Researcher: The target is a bacterial DUF2442 domain-containing protein: MGILAIRADERVKDVRFTEETISVDLMDGRTITVPLVWYPRLLNATPEQRSQWKVSGGGYGIHWEEIDEDLSTEGMLRGAPAPRQNLSAAEGLAT

The starting antibody Fv, numbered sequentially along each chain, is: VH: QVQLVQSGAEVKKPGASVKVSCKASGYTFIFERIHWVRQAPGQGLEWMGYIRTDNGKTKYNEKFKGKATMTSDTSASTAYMELSSLRSDDTAVYYCARTFGHIYYFPYWGQGTTVTVSS VL: DIVMTQSPSTLSASVGDRVTITCKASQSVGLLLAWYQQKPGKAPKLLISDASNLQSGVPSRFSGSGSGTEFTLTISSLQPDDFATYFCQQSYRGPYTFGQGTKLEIK

Computed backbone of the complex, before any changes:
Amino acid sequence: MGILAIRADERVKDVRFTEETISVDLMDGRTITVPLVWYPRLLNATPEQRSQWKVSGGGYGIHWEEIDEDLSTEGMLRGAPAPRQNLSAAEGLAT
Amino acid sequence: QVQLVQSGAEVKKPGASVKVSCKASGYTFIFERIHWVRQAPGQGLEWMGYIRTDNGKTKYNEKFKGKATMTSDTSASTAYMELSSLRSDDTAVYYCARTFGHIYYFPYWGQGTTVTVSS
Amino acid sequence: DIVMTQSPSTLSASVGDRVTITCKASQSVGLLLAWYQQKPGKAPKLLISDASNLQSGVPSRFSGSGSGTEFTLTISSLQPDDFATYFCQQSYRGPYTFGQGTKLEIK
């Protein structure tokens, strides 16, 4: 069973929310879903604010002007620093 | 260790300009927003804006548009803020600060750069 | 702009006291509120993010609470190292404004 996409294309097609998740549909037919708690500004936004996004970064970014938030498809795949993490692991904190 | 090291103190006359630098070390500069915050003598803290290092985009507090210009040099891991047409009320300590990903609180601050504008 | 108003502006207390500092926002900022400590001649130090998340290396006597428009910073048993100025900061919407500060002094 083949999928519809022949080549990877990680540009943003659409963005959807539940109360607990954000999902980004890619142009190649894949969907990235991650916990909304990864992105506190989106977690604390109203449904109206969440819906007011635009594509940025040549298709690889999503911008929410009203809440000053930017995501990239690469960043979502690699994982975002969680609100409970401080900077030790993600920022290369030296001892 | 993660550090933000700023350029040294400056004394300027009214009408001049100044360019403050903020060099990051101990981490990758890319994918970060470098913010600038000022503190006038004996006063609180005032957010001036940020530069997003992955694409060079800036966001300014409207109060500082036309006064401050923020740029960056990713190859040197350095952010800059230029203040133009200096006046005595631009006298302050100017901090750079780094956010943590998508959360706009500041776990890392530069040591501050004192800019003094006097006749 | 979202105005952040702290109270009190100055607080005198003794070692061992429980102290609270209040920060009020002119409109809801959800949980996007941070607390900083600043000592003379030094940059601010982040204590608490997202209203209640204690930063690594910050003593457990510090705690934060609140949501929306009203937030508190509590020090459960004041220590000599805690005499400083404290600022709240909203990170909900630019410009990312700070409270005017609360100076905590030894009694």
């Amino acid at each position: 069973m083949g999928i519809l996409a022949i080549r990877a294309d990680e540009r943003v097609k659409d963005v959807r929310f539940t109360e607990e998740t954000i999902s980004v549909d890619l142009m190649d037919g894949r969907t990235i879903t991650v916990p909304l708690v990864w992105y506190p500004r989106l977690l604390n936004a109203t449904p109206e604010q969440r819906s007011q996004w635009k594509v940025s970064g040549g298709g690889y970014g999503i911008h929410w002007e009203e809440i000053d938030e930017d995501l990239s498809t690469e960043g979502m795949l690699r994982g975002a620093p969680a609100p409970r993490q401080n900077l030790s692991a993600a920022e290369g904190l030296a001892t | 260790q993660v550090q933000l090291v700023q350029s040294g103190a400056e004394v300027k006359k009214p009408g001049a300009s100044v360019k403050v630098s903020c060099k990051a070390s101990g981490y990758t500069f890319i994918f970060e927003r470098i913010h600038w915050v000022r503190q006038a003598p004996g006063q609180g803290l005032e957010w001036m804006g940020y530069i997003r290092t992955d694409n060079g985009k800036t966001k300014y507090n409207e109060k500082f548009k036309g006064k401050a210009t923020m740029t960056s040099d990713t190859s040197a891991s350095t952010a800059y803020m230029e203040l133009s047409s200096l006046r005595s009320d631009d006298t302050a300590v100017y901090y750079c600060a780094r956010t943590f990903g998508h959360i706009y609180y500041f776990p890392y601050w530069g040591q501050g750069t004192t800019v003094t504008v006097s006749s | 702009d979202i105005v952040m108003t702290q109270s009190p502006s100055t607080l005198s207390a003794s070692v061992g006291d429980r102290v609270t500092i209040t920060c009020k926002a002119s409109q809801s900022v959800g949980l996007l509120l941070a607390w900083y400590q600043q000592k003379p001649g030094k940059a601010p130090k982040l204590l608490i993010s997202d209203a209640s998340n204690l930063q690594s290396g910050v003593p457990s006597r510090f705690s934060g609470s609140g949501s929306g428009t009203e937030f508190t910073l509590t020090i459960s048993s004041l220590q000599p190292d805690d005499f400083a100025t404290y600022f709240c900061q909203q990170s909900y919407r630019g410009p990312y404004t700070f409270g005017q500060g609360t100076k905590l002094e030894i009694k």

Modeller: Every structure and binding outcome here is computed rather than measured.

Researcher: VH Arg52 forms a salt bridge with target Asp70, while VH Pro107 has no stable contact. Should VH R52Y/P107A be considered a gain-of-binding variant?

Modeller: No, it is predicted to lose binding. No reliable pose emerges. Removing the positive charge beside target Asp70 is a plausible cause, but replacing the proline could also alter CDR-H3.

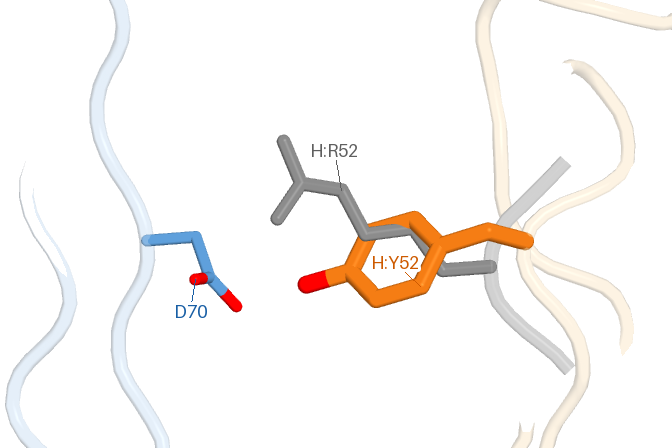
VH R52Y overlaid on the earlier pose near target Asp70, with the old side chain gray, the new one orange and target residues blue. Dashes in these pictures mark polar contacts in a single prediction; the discussion ignores those that don't recur across predictions.

Researcher: VH Arg98 makes no consistent contact with the target. Should VH R98H be avoided?

Modeller: Yes, predicted binding drops, and the antibody's placement becomes uncertain. Direct contacts don't explain this; the arginine may support the shape of CDR-H3.

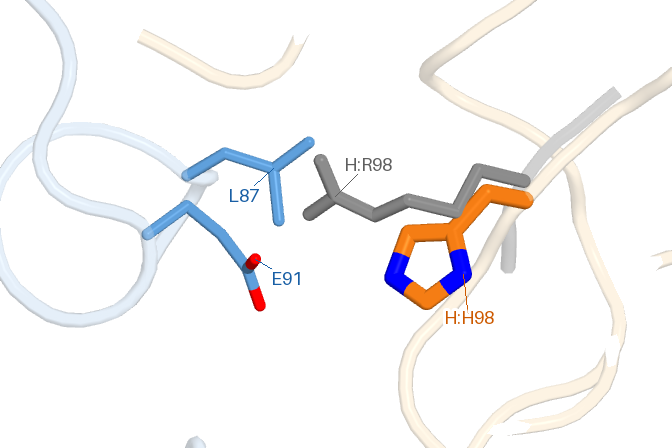
VH R98H overlaid on the earlier pose, with target Leu87 and Glu91.

Researcher: VL Gly30 only grazes target Asn44. Does VL G30H raise, lower or preserve binding?

Modeller: It raises predicted binding, so this variant becomes the template for further edits. The histidine hydrogen-bonds to target Asn44 and rests against it, probably supplying a grip that glycine cannot. The pose shifts too: VL Tyr92 bonds to that asparagine's backbone, and VL Arg93 reaches target Gln49 and Ile67.

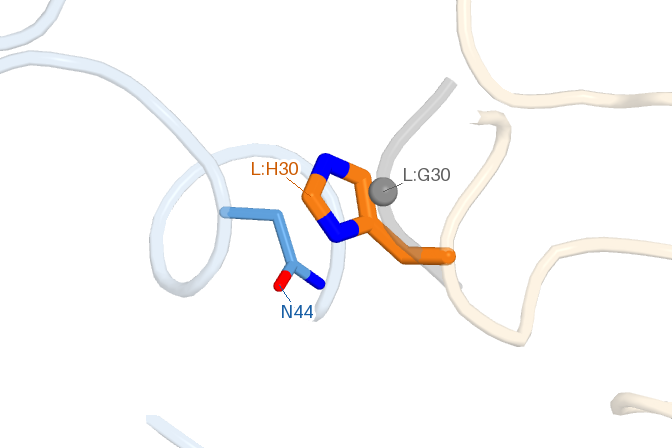
VL G30H beside target Asn44.

Researcher: In this template, VH Lys59 pairs with target Glu65 and lies against Asp68. Will VH K59Y let the binder engage the target more strongly?

Modeller: No, less strongly, by prediction. Tyrosine loses the salt bridge and hardly reaches target Asp68, while VL Tyr92 and Arg93 lose their new hydrogen bonds as the pose moves. This acidic patch probably prefers a positive side chain.

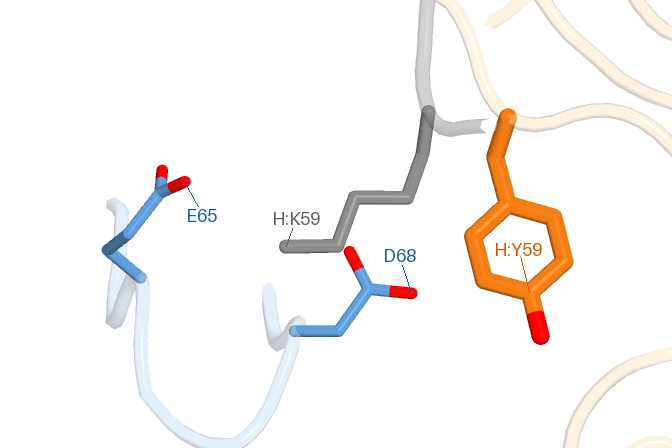
VH K59Y with target Glu65 and Asp68.

Researcher: VH Lys59 meets those same acids, and VL His30 holds target Asn44. How would you describe the impact of VH K59R/VL H30G on binding?

Modeller: Negative, the predictions suggest. The arginine forms salt bridges with both target Glu65 and Asp68, but the glycine nearly lets go of Asn44. That loss may outweigh the added charge pairing, though the edits aren't separated here.

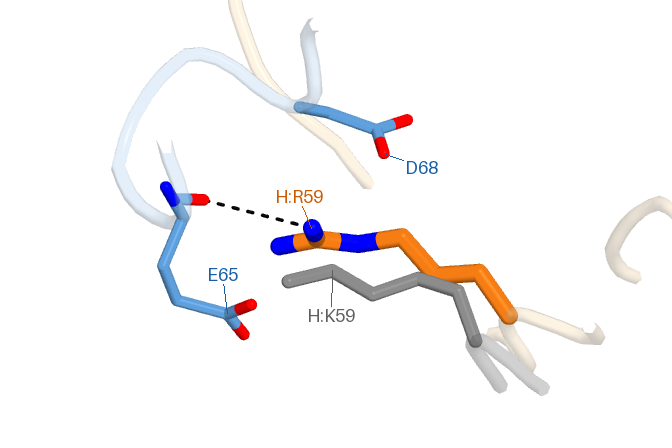
VH K59R with target Glu65 and Asp68.

Researcher: VL His30 bonds to target Asn44, and VL Arg93 bonds to target Gln49 and touches Ile67. Can VL H30L/R93Y be regarded as beneficial for engagement?

Modeller: No, it is predicted to be highly detrimental, with no dependable pose. Leucine's side chain cannot hydrogen-bond, and tyrosine removes a positive charge near an acidic stretch of the target. Either could contribute.

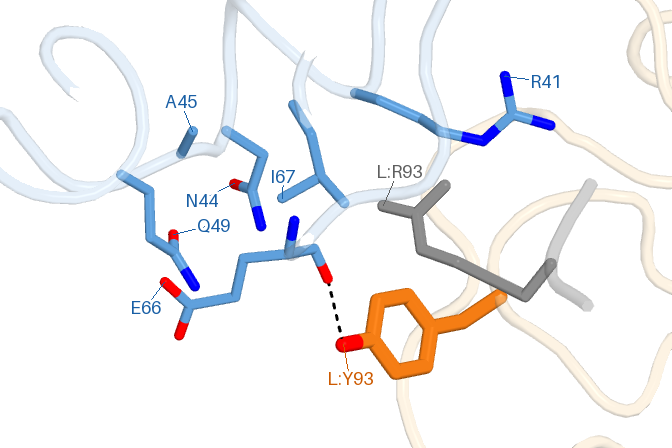
VL R93Y with target Arg41, Asn44, Gln49, Glu66 and Ile67.

Researcher: VH Lys57 hydrogen-bonds to target His63 and pairs with Glu65. Should VH K57D be considered a gain-of-binding variant?

Modeller: No, it loses modelled binding. The aspartate finds no lasting partner, and in the shifted pose VH Arg33 loses its bonds to target Asp68. Reversing the charge probably turns attraction to this acidic surface into repulsion.

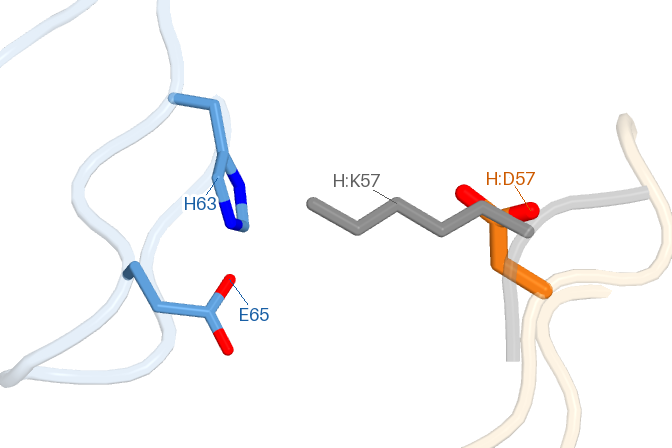
VH K57D with target His63 and Glu65.

Researcher: VL Tyr92 lies against target Asn44 and bonds to its backbone. Should VL Y92W be avoided?

Modeller: No, it boosts predicted binding and joins VL G30H in the template. Tryptophan presses against both target Arg41 and Asn44. Its broader ring seems to compensate for losing the backbone bond and the bond between VL Arg93 and target Gln49.

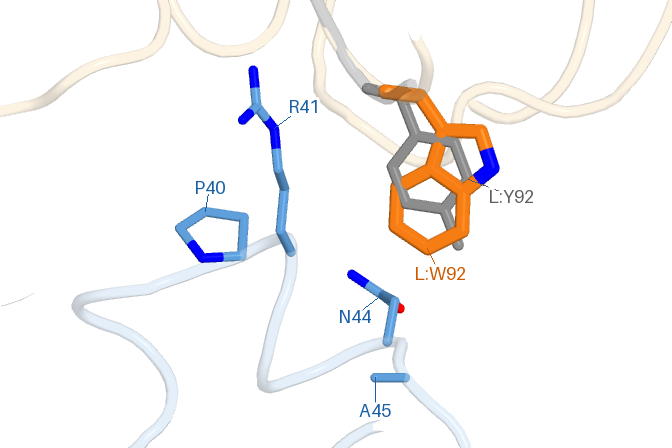
VL Y92W with target Pro40, Arg41, Asn44 and Ala45.

Researcher: VL Ser91 bonds to target Arg41 through its own backbone. Does VL S91Y raise, lower or preserve binding?

Modeller: It sharply lowers predicted binding. The backbone bond survives, but the pose changes and VH Arg33 loses its salt bridge and hydrogen bond to target Asp68. A close positive pairing of VH Arg33 with target Arg41 also disappears, apparently without compensating. The ring may be too bulky here.

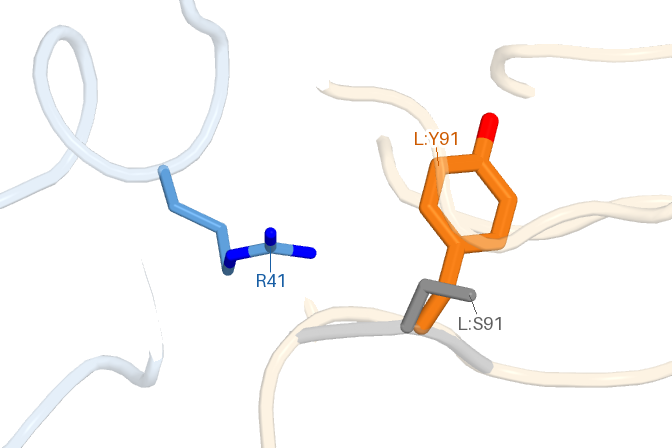
VL S91Y beside target Arg41.

Researcher: VL His30 still touches and hydrogen-bonds to target Asn44. Will VL H30G alone let the binder engage more strongly?

Modeller: No, it is expected to engage much less strongly. The binder repositions, leaving the glycine faintly touching target Leu93, and VH Lys57 loses its bond to target His63. The histidine appears to help anchor the pose.

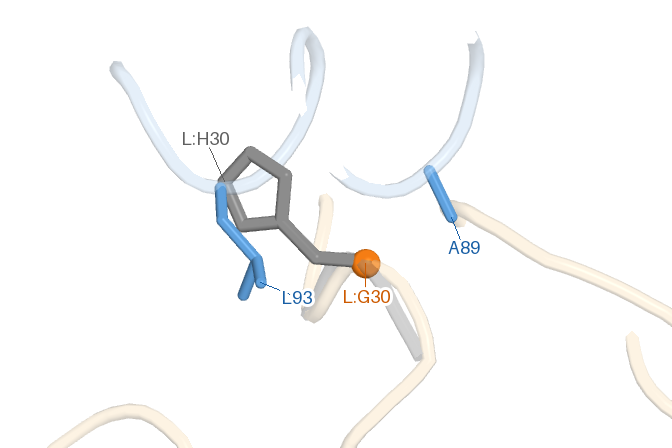
VL H30G with target Ala89 and Leu93, the earlier binder overlaid on the new pose.

Researcher: VH Phe31 nestles against target Gly57, Gly61, Leu71 and Ser72, and VH Lys59 rests on target Asp68. How would you describe the impact of VH F31H/K59R?

Modeller: Most likely negative for predicted binding. The arginine again pairs with target Glu65 and Asp68, but the histidine holds no steady contact. Lost hydrophobic packing is the likelier cause, although VH K59R is not isolated.

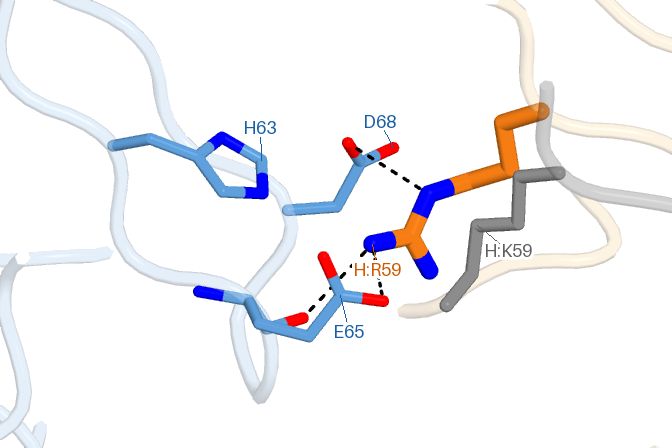
VH K59R with target His63, Glu65 and Asp68.

Researcher: VH Phe29 has no stable contact. VH Tyr104 touches target Pro40, Arg41 and Glu69, hydrogen-bonding to the latter two. Can VH F29Y/Y104A be regarded as beneficial?

Modeller: Yes, it is predicted to be beneficial, and both edits enter the template. VH Tyr29 only brushes target Arg78, and VH Ala104 scarcely meets target Arg41. In the shifted pose, however, the VH Gly101 backbone and VL Leu32 engage target Arg41, while VL Ser91 and Tyr96 each give up a contact with it. VH His102 also reaches target Pro81. Removing the large ring may let CDR-H3 settle better, but neither edit can be credited alone.

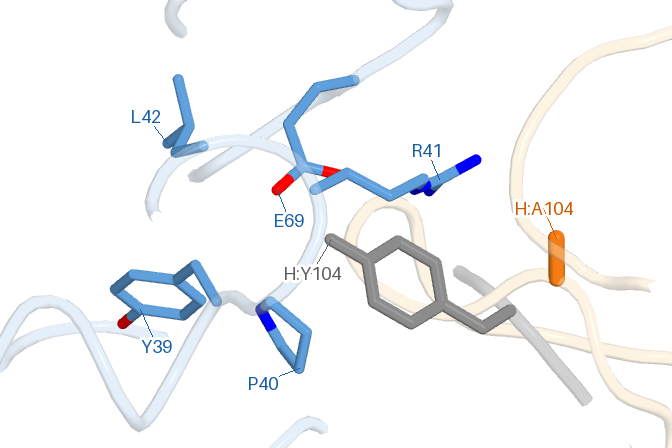
VH Y104A with target Tyr39, Pro40, Arg41, Leu42 and Glu69.

Researcher: VL His30 keeps its hold on target Asn44 in this template. Should VL H30G be avoided here?

Modeller: Yes, computed binding drops. Glycine makes only glancing contact with target Asn44, and although VL Leu32 moves against that residue, VH Phe31 slips off target Gly57 and Tyr60. Nearby packing apparently cannot replace the histidine.

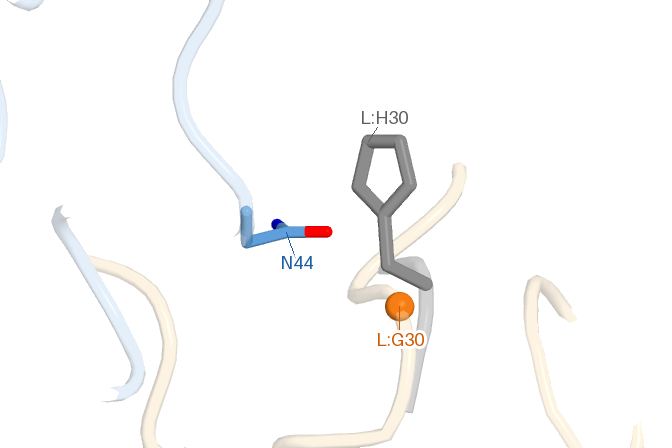
VL H30G beside target Asn44.

Researcher: VH Gly26 skims target Ala94, and VL Trp92 covers target Arg41 and Asn44. Does VH G26W/VL W92Y raise, lower or preserve binding?

Modeller: It lowers predicted binding. VH Trp26 finds no consistent partner, VL Tyr92 keeps only target Asn44, and VH His102 trades packing against target Pro81 for a bond to the Ala80 backbone. Losing coverage of target Arg41 fits the earlier preference for VL Trp92, though the VH edit may also matter.

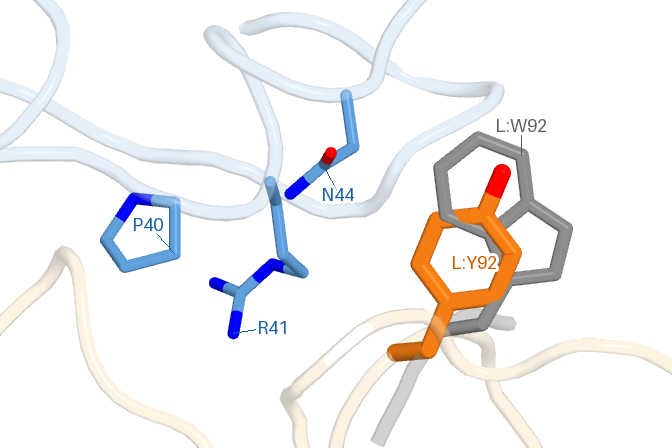
VL W92Y with target Pro40, Arg41 and Asn44.

Researcher: VL Leu32 sits against target Pro40 and Arg41. Will VL L32H let the binder engage more strongly?

Modeller: No, far less strongly in the prediction, and no trustworthy pose remains. A polar ring probably suits the proline and the arginine's hydrocarbon stem less well than leucine does.

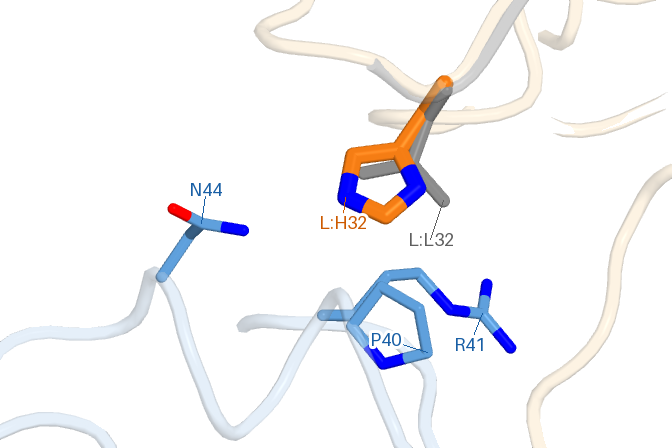
VL L32H overlaid on the earlier pose, with target Pro40, Arg41 and Asn44.

Researcher: Which design is best overall?

Modeller: The template carrying VH F29Y/Y104A and VL G30H/Y92W. Its predicted binding is far better than the starting design's, with moderate confidence in the interface. Its sequence is: VH: QVQLVQSGAEVKKPGASVKVSCKASGYTYIFERIHWVRQAPGQGLEWMGYIRTDNGKTKYNEKFKGKATMTSDTSASTAYMELSSLRSDDTAVYYCARTFGHIAYFPYWGQGTTVTVSS VL: DIVMTQSPSTLSASVGDRVTITCKASQSVHLLLAWYQQKPGKAPKLLISDASNLQSGVPSRFSGSGSGTEFTLTISSLQPDDFATYFCQQSWRGPYTFGQGTKLEIK

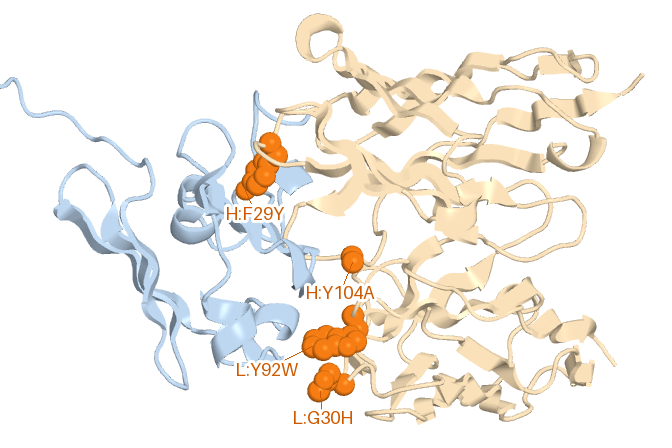
The final complex, with the target pale blue, the binder pale orange and side chains that differ from the start as orange spheres.

Researcher: What does this target want from a binder?

Modeller: Around target Pro40, Arg41 and Asn44, the predictions favor a hydrogen-bonding histidine at VL 30, a hydrophobic leucine at VL 32 and a broad tryptophan at VL 92.

Facing target Glu65, Asp68 and Asp70, they favor positive side chains. VH Arg33, Arg52 and Lys59 supply the final salt bridges, while VH Tyr50 and VL Tyr96 hydrogen-bond to target Asp68. Aromatic VH Phe31 and His102 pack around target Leu71, and the CDR-H3 backbone bonds to target Arg41 and Asp70. Alanine at VH 104 is favored together with tyrosine at VH 29.

They argue against an acid at VH 57, tyrosine at VH 59 or VL 91, histidine at VH 98 or VL 32, and glycine at VL 30. Extra contacts at one position need not improve predicted binding when an anchor is lost at another.